# Side-chain replacements in a nanobody against the sigma factor SigD

The starting design is a 124-residue nanobody that lies against a mostly helical surface of SigD, an RNA polymerase sigma factor from Nocardiaceae, using all three CDR loops and part of its framework.

Target sequence, possibly a single domain: MTKLQRPDALDGLEVAARHGGAASKARLYCAVRPLAVRRARVELEPHAAELVADAVCRSVVNSVPGRAASDGSLVRLVHSTTRRLIDRTDSKSRIGLPAEIEALPERLREVLIMRLIVGLDVDDTAVVLGRTHAQVLVEQHRALATLSAVAAAAAS

Starting nanobody: QVQLVESGGGMVQPGGSLRLSCAASGFTDNIILMSWVRRAPGKGPEWVSTIIWNDGVTSYADSVKGRFTISRDNAKNTLYLQMNSLKPEDTALYYCTALDIAGGSSGIVLTSYWGQGTQVTVSS

The two are predicted to dock like this:
């Protein structure tokens, strides 16, 4: 089982990268990259998604010396940077969403993408989407119920 | 390739308990959640419960909340559903499902795997 980096792990890696050399920055890069590539592959063909992920990692790692304590969680920066770079990508690199995901209302779809595809925990999902912990749980419940019903209908 | 085999179904009196198991083989690092879905006689599928694989967060349908508990044993690649306080309305064929996410040449692919189901019958 490949585990995703947790937000507290990213914050610790951020501190280390601020004070450390190339090895500390490489560890931060490697922790950020899975989040970016998984998010980008939702909307972009594989090659474009890899390019976006590398650009996100460079942008995030390079920003670390200039970040203030009040700038919030690094996972929010990773998400917003990834979104921005996806939006700037050539339209011919874009792909459609999986049908199961596209059928969901937007709020539910966003939660499923963060929780299941990117793999963020509930608290990070809340931070990234600007929702409360409770809202994420309710929306996840609704999204899972809908997703399971669609999958069951297709199987029969 | 993932295969799911359910077991533990049977007949039980109202108020009784059963524990369902789902043995997974060919389990990959790409499984993101597992679920129980049930189909009662003459009805369509009804979602019962999900466990998100990486952090163990669970969700339950309102109809089973407080009575059913989903759990897993990662060492055995086995999913469980503990069913307590069973009611006649819980009579159904119970399916174990898994959702896989993989990167293909054209993007993200979601694949659902289903077992053949195990029958639960709650009657006097």
């Amino acid at each position: 089982m490949t585990k995703l980096q947790r937000p507290d792990a990213l914050d610790g890696l951020e501190v280390a990268a601020r004070h450390g050399g190339a090895a500390s920055k490489a560890r931060l890069y490697c922790a950020v990259r899975p989040l970016a590539v998984r998010r980008a592959r939702v909307e972009l063909e594989p090659h474009a998604a890899e390019l976006v992920a590398d650009a996100v990692c460079r942008s995030v790692v390079n920003s670390v010396p200039g970040r203030a304590a009040s700038d919030g969680s690094l996972v929010r920066l990773v998400h917003s940077t990834t979104r921005r770079l996806i939006d700037r990508t050539d339209s011919k690199s874009r792909i459609g969403l999986p049908a199961e995901i596209e059928a969901l209302p937007e709020r539910l779809r966003e939660v499923l993408i963060m929780r299941l595809i990117v793999g963020l925990d509930v608290d990070d999902t809340a931070v990234v989407l600007g929702r409360t912990h409770a809202q994420v749980l309710v929306e996840q419940h609704r999204a899972l119920a809908t997703l399971s019903a669609v999958a069951a209908a297709a199987a029969s | 390739q993932v295969q799911l085999v359910e077991s533990g179904g049977g007949m039980v009196q109202p108020g009784g308990s059963l524990r369902l198991s789902c043995a997974a083989s060919g389990f990959t690092d790409n499984i993101i959640l597992m679920s129980w879905v049930r189909r009662a006689p003459g009805k369509g599928p009804e979602w019962v419960s999900t466990i998100i694989w990486n952090d163990g967060v669970t969700s339950y349908a309102d109809s089973v909340k407080g009575r059913f508990t989903i759990s897993r044993d990662n060492a055995k690649n086995t999913l469980y559903l503990q069913m307590n306080s069973l009611k006649p309305e819980d009579t159904a064929l119970y399916y174990c499902t898994a959702l896989d996410i993989a990167g293909g040449s054209s993007g993200i692919v979601l694949t659902s795997y289903w077992g053949q189901g195990t029958q639960v019958t709650v009657s006097s």

Residues are numbered sequentially along each chain, not by an antibody scheme. The nanobody's Ile32, Leu33, Ile52 and Ile101 gather around target Leu116 and Ile117, while its Asp55 forms a salt bridge with target Arg115. CDR3 reaches target Arg41 and Pro98, and the framework rests along the target helix from His141 to Ala155.

Every structure here is a prediction, and every binding outcome is inferred from those predictions without measurement. Each candidate is made from, and compared with, the best design so far, called the reference. Replacements are always in the nanobody.

1. Serine in place of Asp29, with glycine in place of Asp55, is predicted to impair binding. Asp29 only grazes the target's N-terminus, whereas Asp55 pairs with target Arg115. Neither new residue holds a steady contact, and the nanobody shifts. The lost salt bridge is a plausible cause, though the two replacements are not separated. The reference stays.

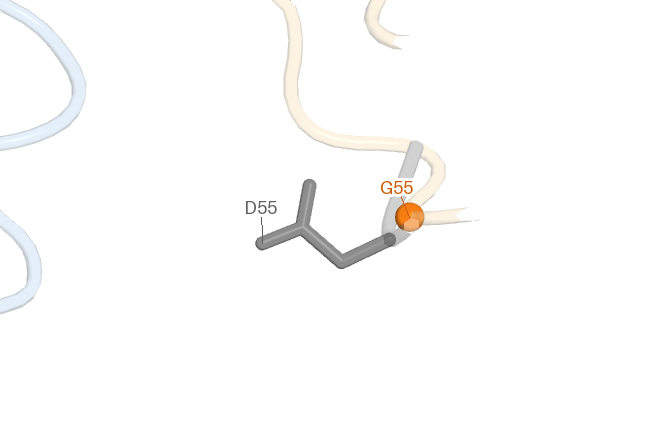
Glycine in place of Asp55, with the old binder laid onto the new pose; old side chains are gray, new ones orange and target residues blue, though none is near enough to draw here. The close-ups each come from a single predicted structure, whose polar contacts are dashed; the description keeps to bonds found in a majority of the models.

2. Alanine in place of Ser106 is predicted to leave binding about the same. Either CDR3 residue only brushes target Ile95, so the hydroxyl appears to contribute little. Serine is retained.

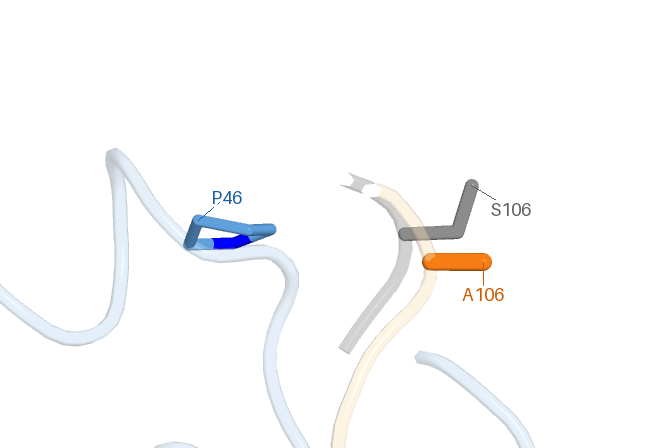
Alanine in place of Ser106, near target Pro46.

3. Glutamine in place of Asp55 and valine in place of Gly104 are together predicted to impair binding greatly. In the reference, Asp55 pairs with target Arg115 and the Gly104 backbone hydrogen-bonds to target Arg41. The candidate has no reliable pose, so its contacts cannot show which replacement is responsible. Neither is kept.

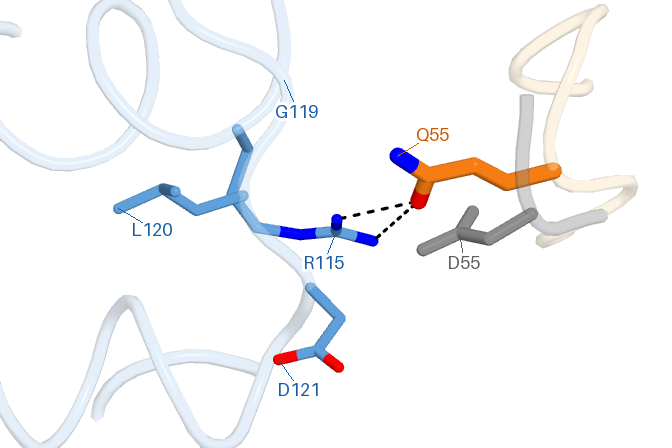
Glutamine in place of Asp55, with target Arg115, Gly119, Leu120 and Asp121.

4. Tryptophan in place of both Leu33 and Thr50 is predicted to impair binding severely. The rings keep the original contacts with target Leu116 and Leu144, and Trp50 also reaches target Gln140 and His141. However, framework Tyr60 loses its backbone hydrogen bond to target His141, which now bonds to nanobody Ser59, and framework Trp114 leaves target Ala155. The bulk may disturb how the framework sits. The pair is dropped.

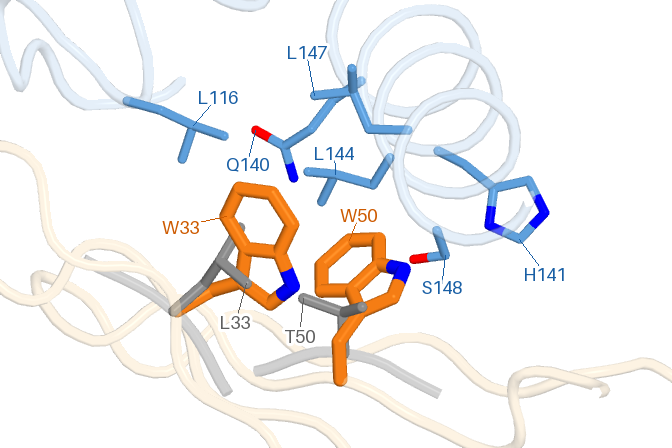
Tryptophan in place of Leu33 and Thr50, among target Leu116, Gln140, His141 and Leu144.

5. Glutamine in place of Ser59, with threonine in place of Gly104, is predicted to improve binding. In CDR2, Ser59 scarcely reaches target Gln140, His141 and Leu144; the longer glutamine lies against them and hydrogen-bonds to the His141 backbone. Framework Trp47 also gains contact with target Leu144. Position 104 loses its backbone bond to target Arg41, making glutamine the likelier contributor, although it is not tested alone. This candidate becomes the reference.

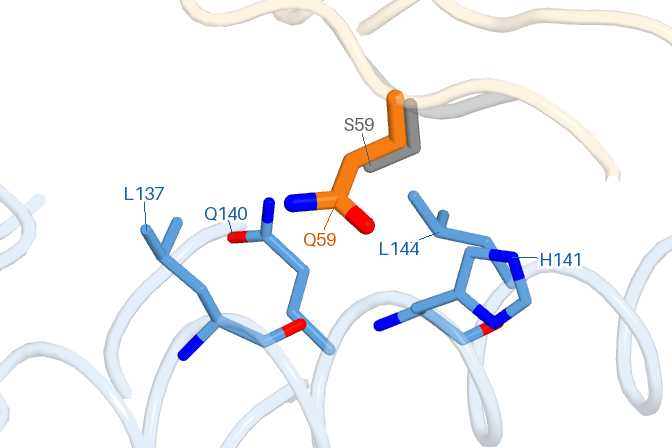
Glutamine in place of Ser59, beside target Leu137, Gln140, His141 and Leu144.

6. With leucine in place of Ile101, predicted binding is essentially unchanged. Both isomers supply a hydrophobic contact from CDR3 to target Ile117. Nanobody Gln59 loses its bond to the target His141 backbone at no evident cost. The reference stands.

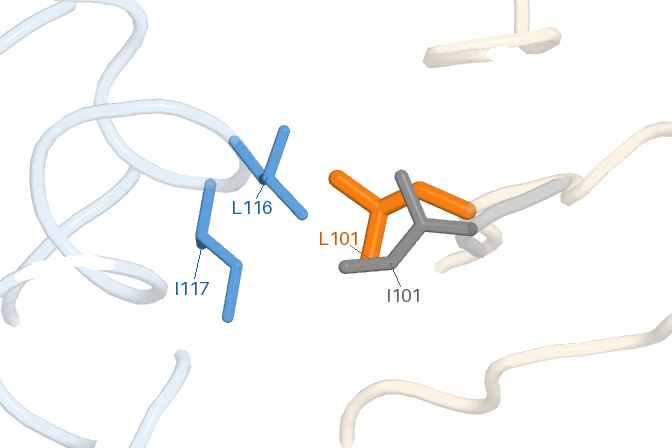
Leucine in place of nanobody Ile101, with target Leu116 and Ile117.

7. Tryptophan in place of Leu33, now alone, is predicted to impair binding sharply. Leucine rests on target Leu116, and the indole extends to target Leu144 and Leu147 as well. These added contacts do not explain the loss, but the space may be too tight for so large a ring. Leucine stays.

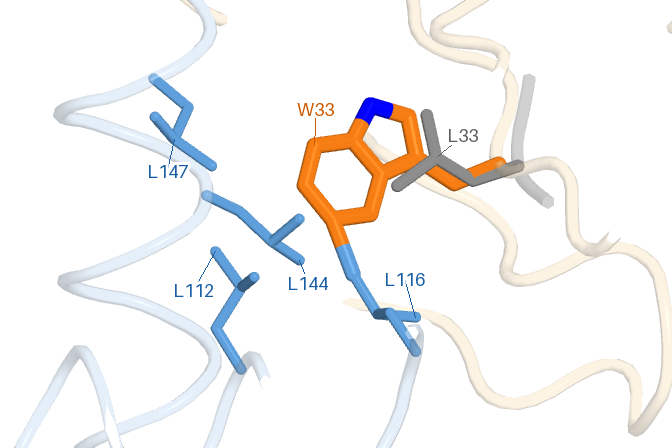
Tryptophan in place of Leu33, facing target Leu112, Leu116, Leu144 and Leu147.

8. A candidate with aspartate in place of Ser106 and proline in place of Leu110 is predicted to show greatly impaired binding. Position 106 still only skims target Ile95. Leu110 covers target Pro98, Glu100 and Ile101, but proline reaches just Pro98. Reduced packing and a constrained CDR3 backbone could account for this, though the new charge may also matter. Both are discarded.

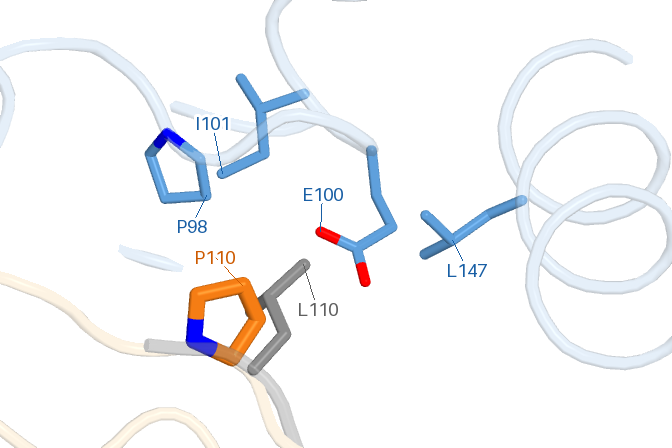
Proline in place of Leu110, with target Pro98, Glu100, Ile101 and Leu147.

9. Valine in place of both Gln59 and Ser112 is predicted to impair binding. Val59 still meets target His141 and Leu144, but lacks glutamine's hydrogen bond, and both it and nanobody Ile52 lose touch with target Gln140. Val112 sits more closely on target Ala151 than serine does, which apparently does not compensate. The reference is unchanged.

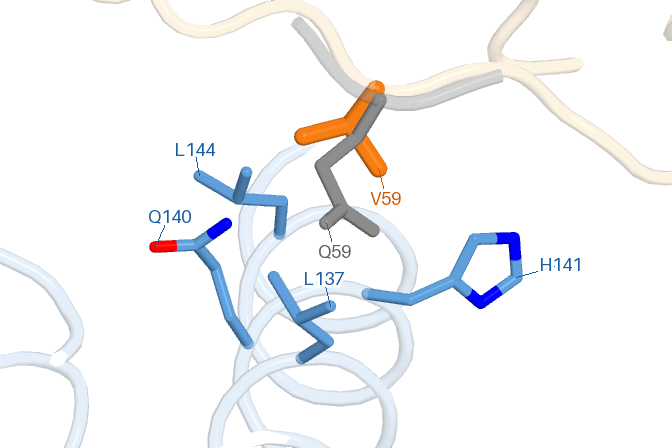
Valine in place of Gln59, beside target Leu137, Gln140, His141 and Leu144.

10. Tyrosine in place of Ile52, combined with valine in place of Asp55, is predicted to impair binding severely. Ile52 normally touches target Leu116 and Gln140, and valine cannot reproduce the salt bridge to target Arg115. No dependable pose emerges, so the share of each replacement is unknown, and neither is kept.

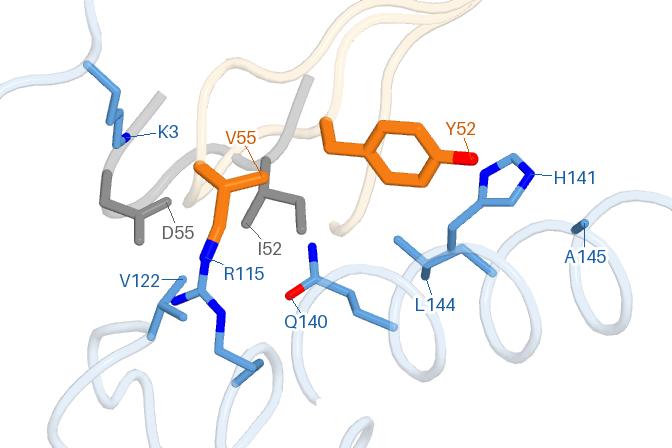
Tyrosine in place of Ile52 and valine in place of Asp55, with target residues including Arg115, Val122, Gln140 and Leu144.

11. Leucine in place of Val57 and tryptophan in place of Ile108 make little difference to predicted binding. Leu57 settles on target Leu137, which valine hardly reaches. Ile108 contacts target Arg41 and Pro98; tryptophan spreads further, over target Val42, Ile95, Leu97 and Ile117, and adds hydrogen bonds to the target backbone. Nanobody Ile52 meanwhile leaves target Gln140. The contacts do not explain why this broader interface brings no advantage. The reference stays.

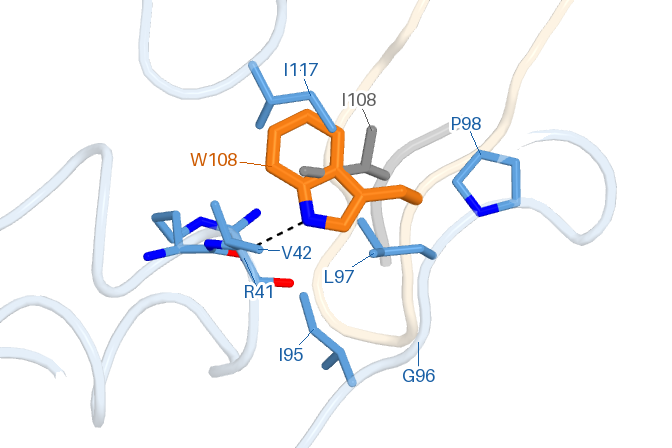
Tryptophan in place of Ile108, among target Arg41, Val42, Ile95 to Pro98 and Ile117.

12. Glutamate in place of Asp55 is predicted to impair binding greatly. The charge that pairs with target Arg115 is preserved, yet the nanobody can no longer be placed with confidence. This suggests that the site depends on aspartate's shorter reach and geometry, and that charge alone is insufficient. Aspartate remains.

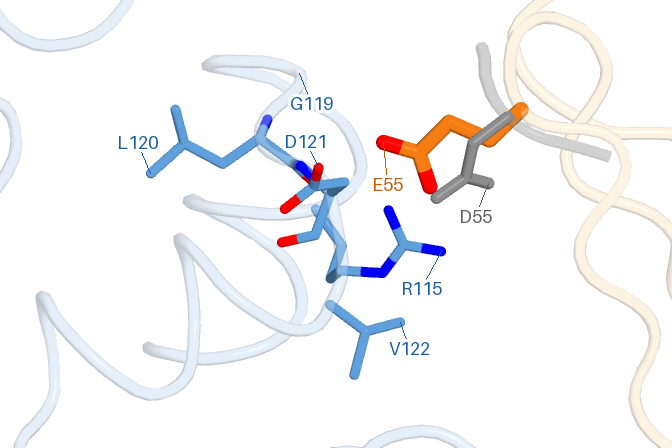
Glutamate in place of Asp55, laid onto the earlier design's pose, near target Arg115 and Gly119 to Val122.

13. Valine in place of Ile32, together with leucine in place of Ile101, is predicted to improve binding. Val32 keeps the contact with target Leu116, while nanobody position 101 moves from target Ile117 to target Ile101 and Leu116. Nanobody Gln59 switches its hydrogen bond from the backbone of target His141 to that of Leu137, and nanobody Ile108 leaves target Arg41. Since leucine alone is neutral, the smaller valine seems to matter, either by itself or by letting the pair repack. Both enter the reference.

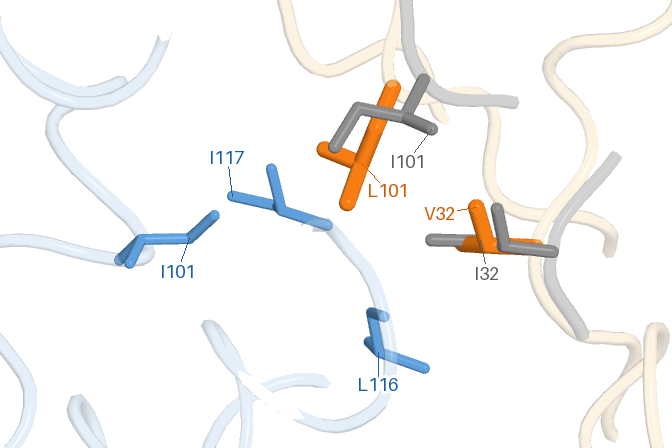
Valine in place of Ile32 and leucine in place of nanobody Ile101, with target Ile101, Leu116 and Ile117.

14. Phenylalanine in place of Gly103 is predicted to improve binding. Glycine makes only glancing contact with target Arg41, whereas the ring lies against target Arg38, Arg41 and Ile117. Nanobody Leu101 also meets target Ile117. An aromatic ring suits both arginine's long side chain and isoleucine's nonpolar surface, and probably fills space that glycine leaves open. This is the new reference.

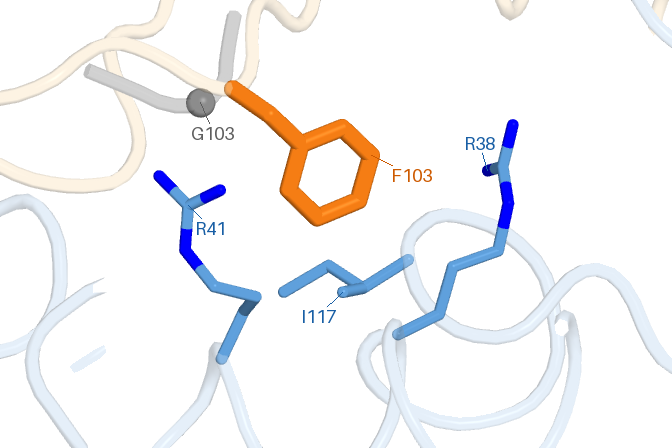
Phenylalanine in place of Gly103, with target Arg38, Arg41 and Ile117.

15. Aspartate in place of Val57 and glutamine in place of Phe103 are predicted to impair binding sharply. Asp57 turns a marginal contact into a salt bridge with target Arg115. Gln103 keeps target Arg41 but loses Arg38 and Ile117. Losing the ring is a likely cause, although an acid so near nanobody Asp55 may carry its own cost. Neither is adopted.

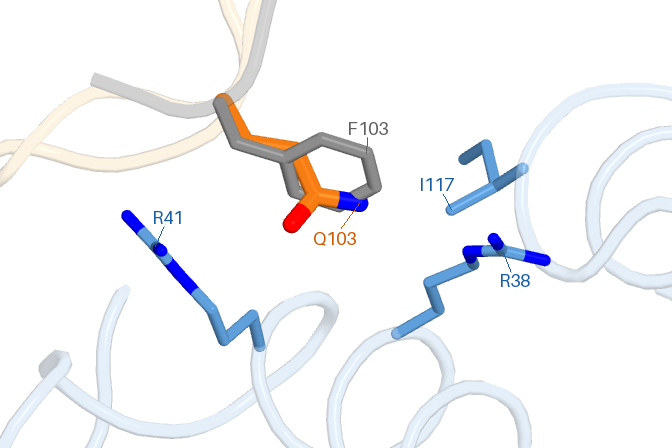
Glutamine in place of Phe103, with target Arg38, Arg41 and Ile117.

16. On its own, glutamine in place of Asp55 is predicted to impair binding severely. The salt bridge with target Arg115 gives way to a hydrogen bond with the backbone of target Gly119. A neutral amide appears a poor substitute for the charged pair, and the reference stands.

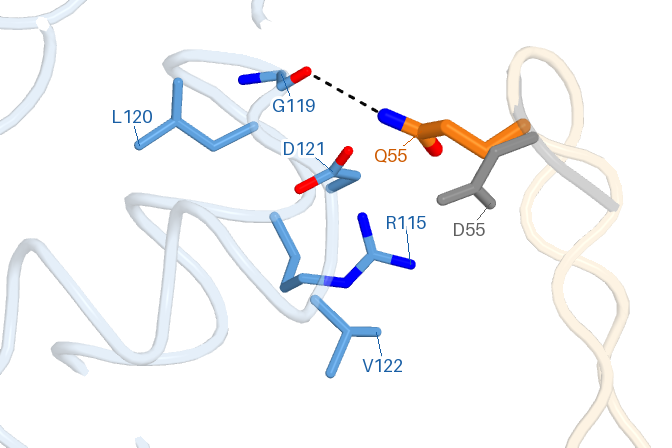
Glutamine in place of Asp55, near target Arg115 and Gly119 to Val122.

17. With arginine in place of Asn54, binding is predicted to stay much the same. Both residues hydrogen-bond to the backbone of target Gly119, and arginine also leans against it. Preserving that bond may be why such a different side chain is tolerated. Asparagine is retained.

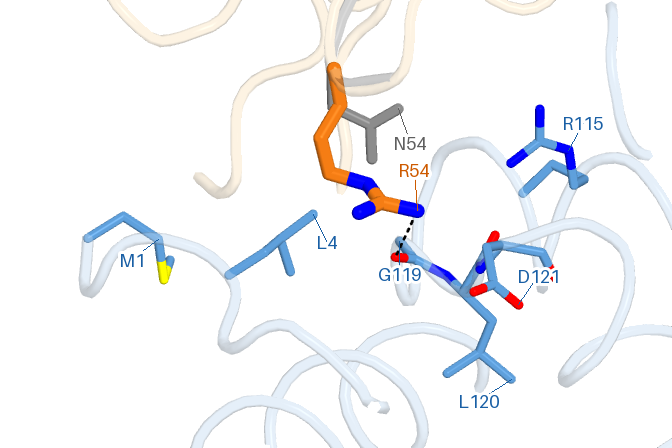
Arginine in place of Asn54, with target Met1, Leu4, Arg115 and Gly119 to Asp121.

The best design overall is candidate 14, which carries Val32, Gln59, Leu101, Phe103 and Thr104. Together these replacements are predicted to improve binding greatly over the start, and the interface is modelled with confidence.

Final nanobody: QVQLVESGGGMVQPGGSLRLSCAASGFTDNIVLMSWVRRAPGKGPEWVSTIIWNDGVTQYADSVKGRFTISRDNAKNTLYLQMNSLKPEDTALYYCTALDLAFTSSGIVLTSYWGQGTQVTVSS

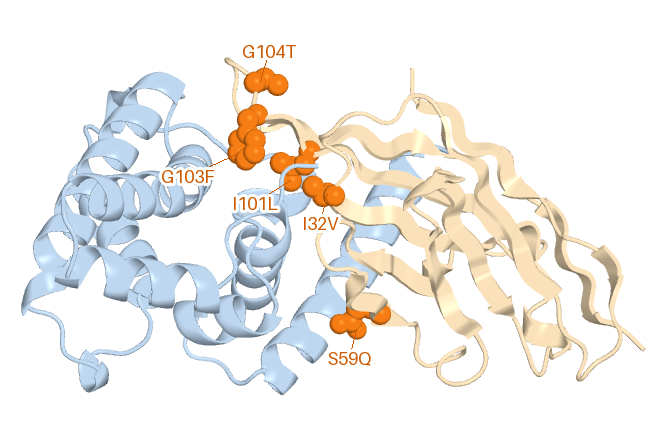
The whole final complex, with the target pale blue, the nanobody pale orange and side chains that differ from the start as orange spheres.

For this target, the predictions favor aspartate at nanobody position 55, opposite target Arg115, and moderate aliphatic side chains at positions 32, 33, 52 and 101, around target Leu116 and Ile117. In CDR3 they favor an aromatic ring at 103, against target Arg38, Arg41 and Ile117. Paired replacements also support leucine at 110, over target Pro98 and Ile101, and a long polar side chain at 59, beside target His141 and Leu144, on the helix that framework Trp47, Tyr60 and Trp114 contact.

Nanobody positions 54, 106 and 108 accept some change without predicted gain. The predictions argue against replacing Asp55, even with glutamate, against tryptophan at 33 and, less certainly, against proline at 110. Extra contacts alone are an unreliable guide to better predicted binding.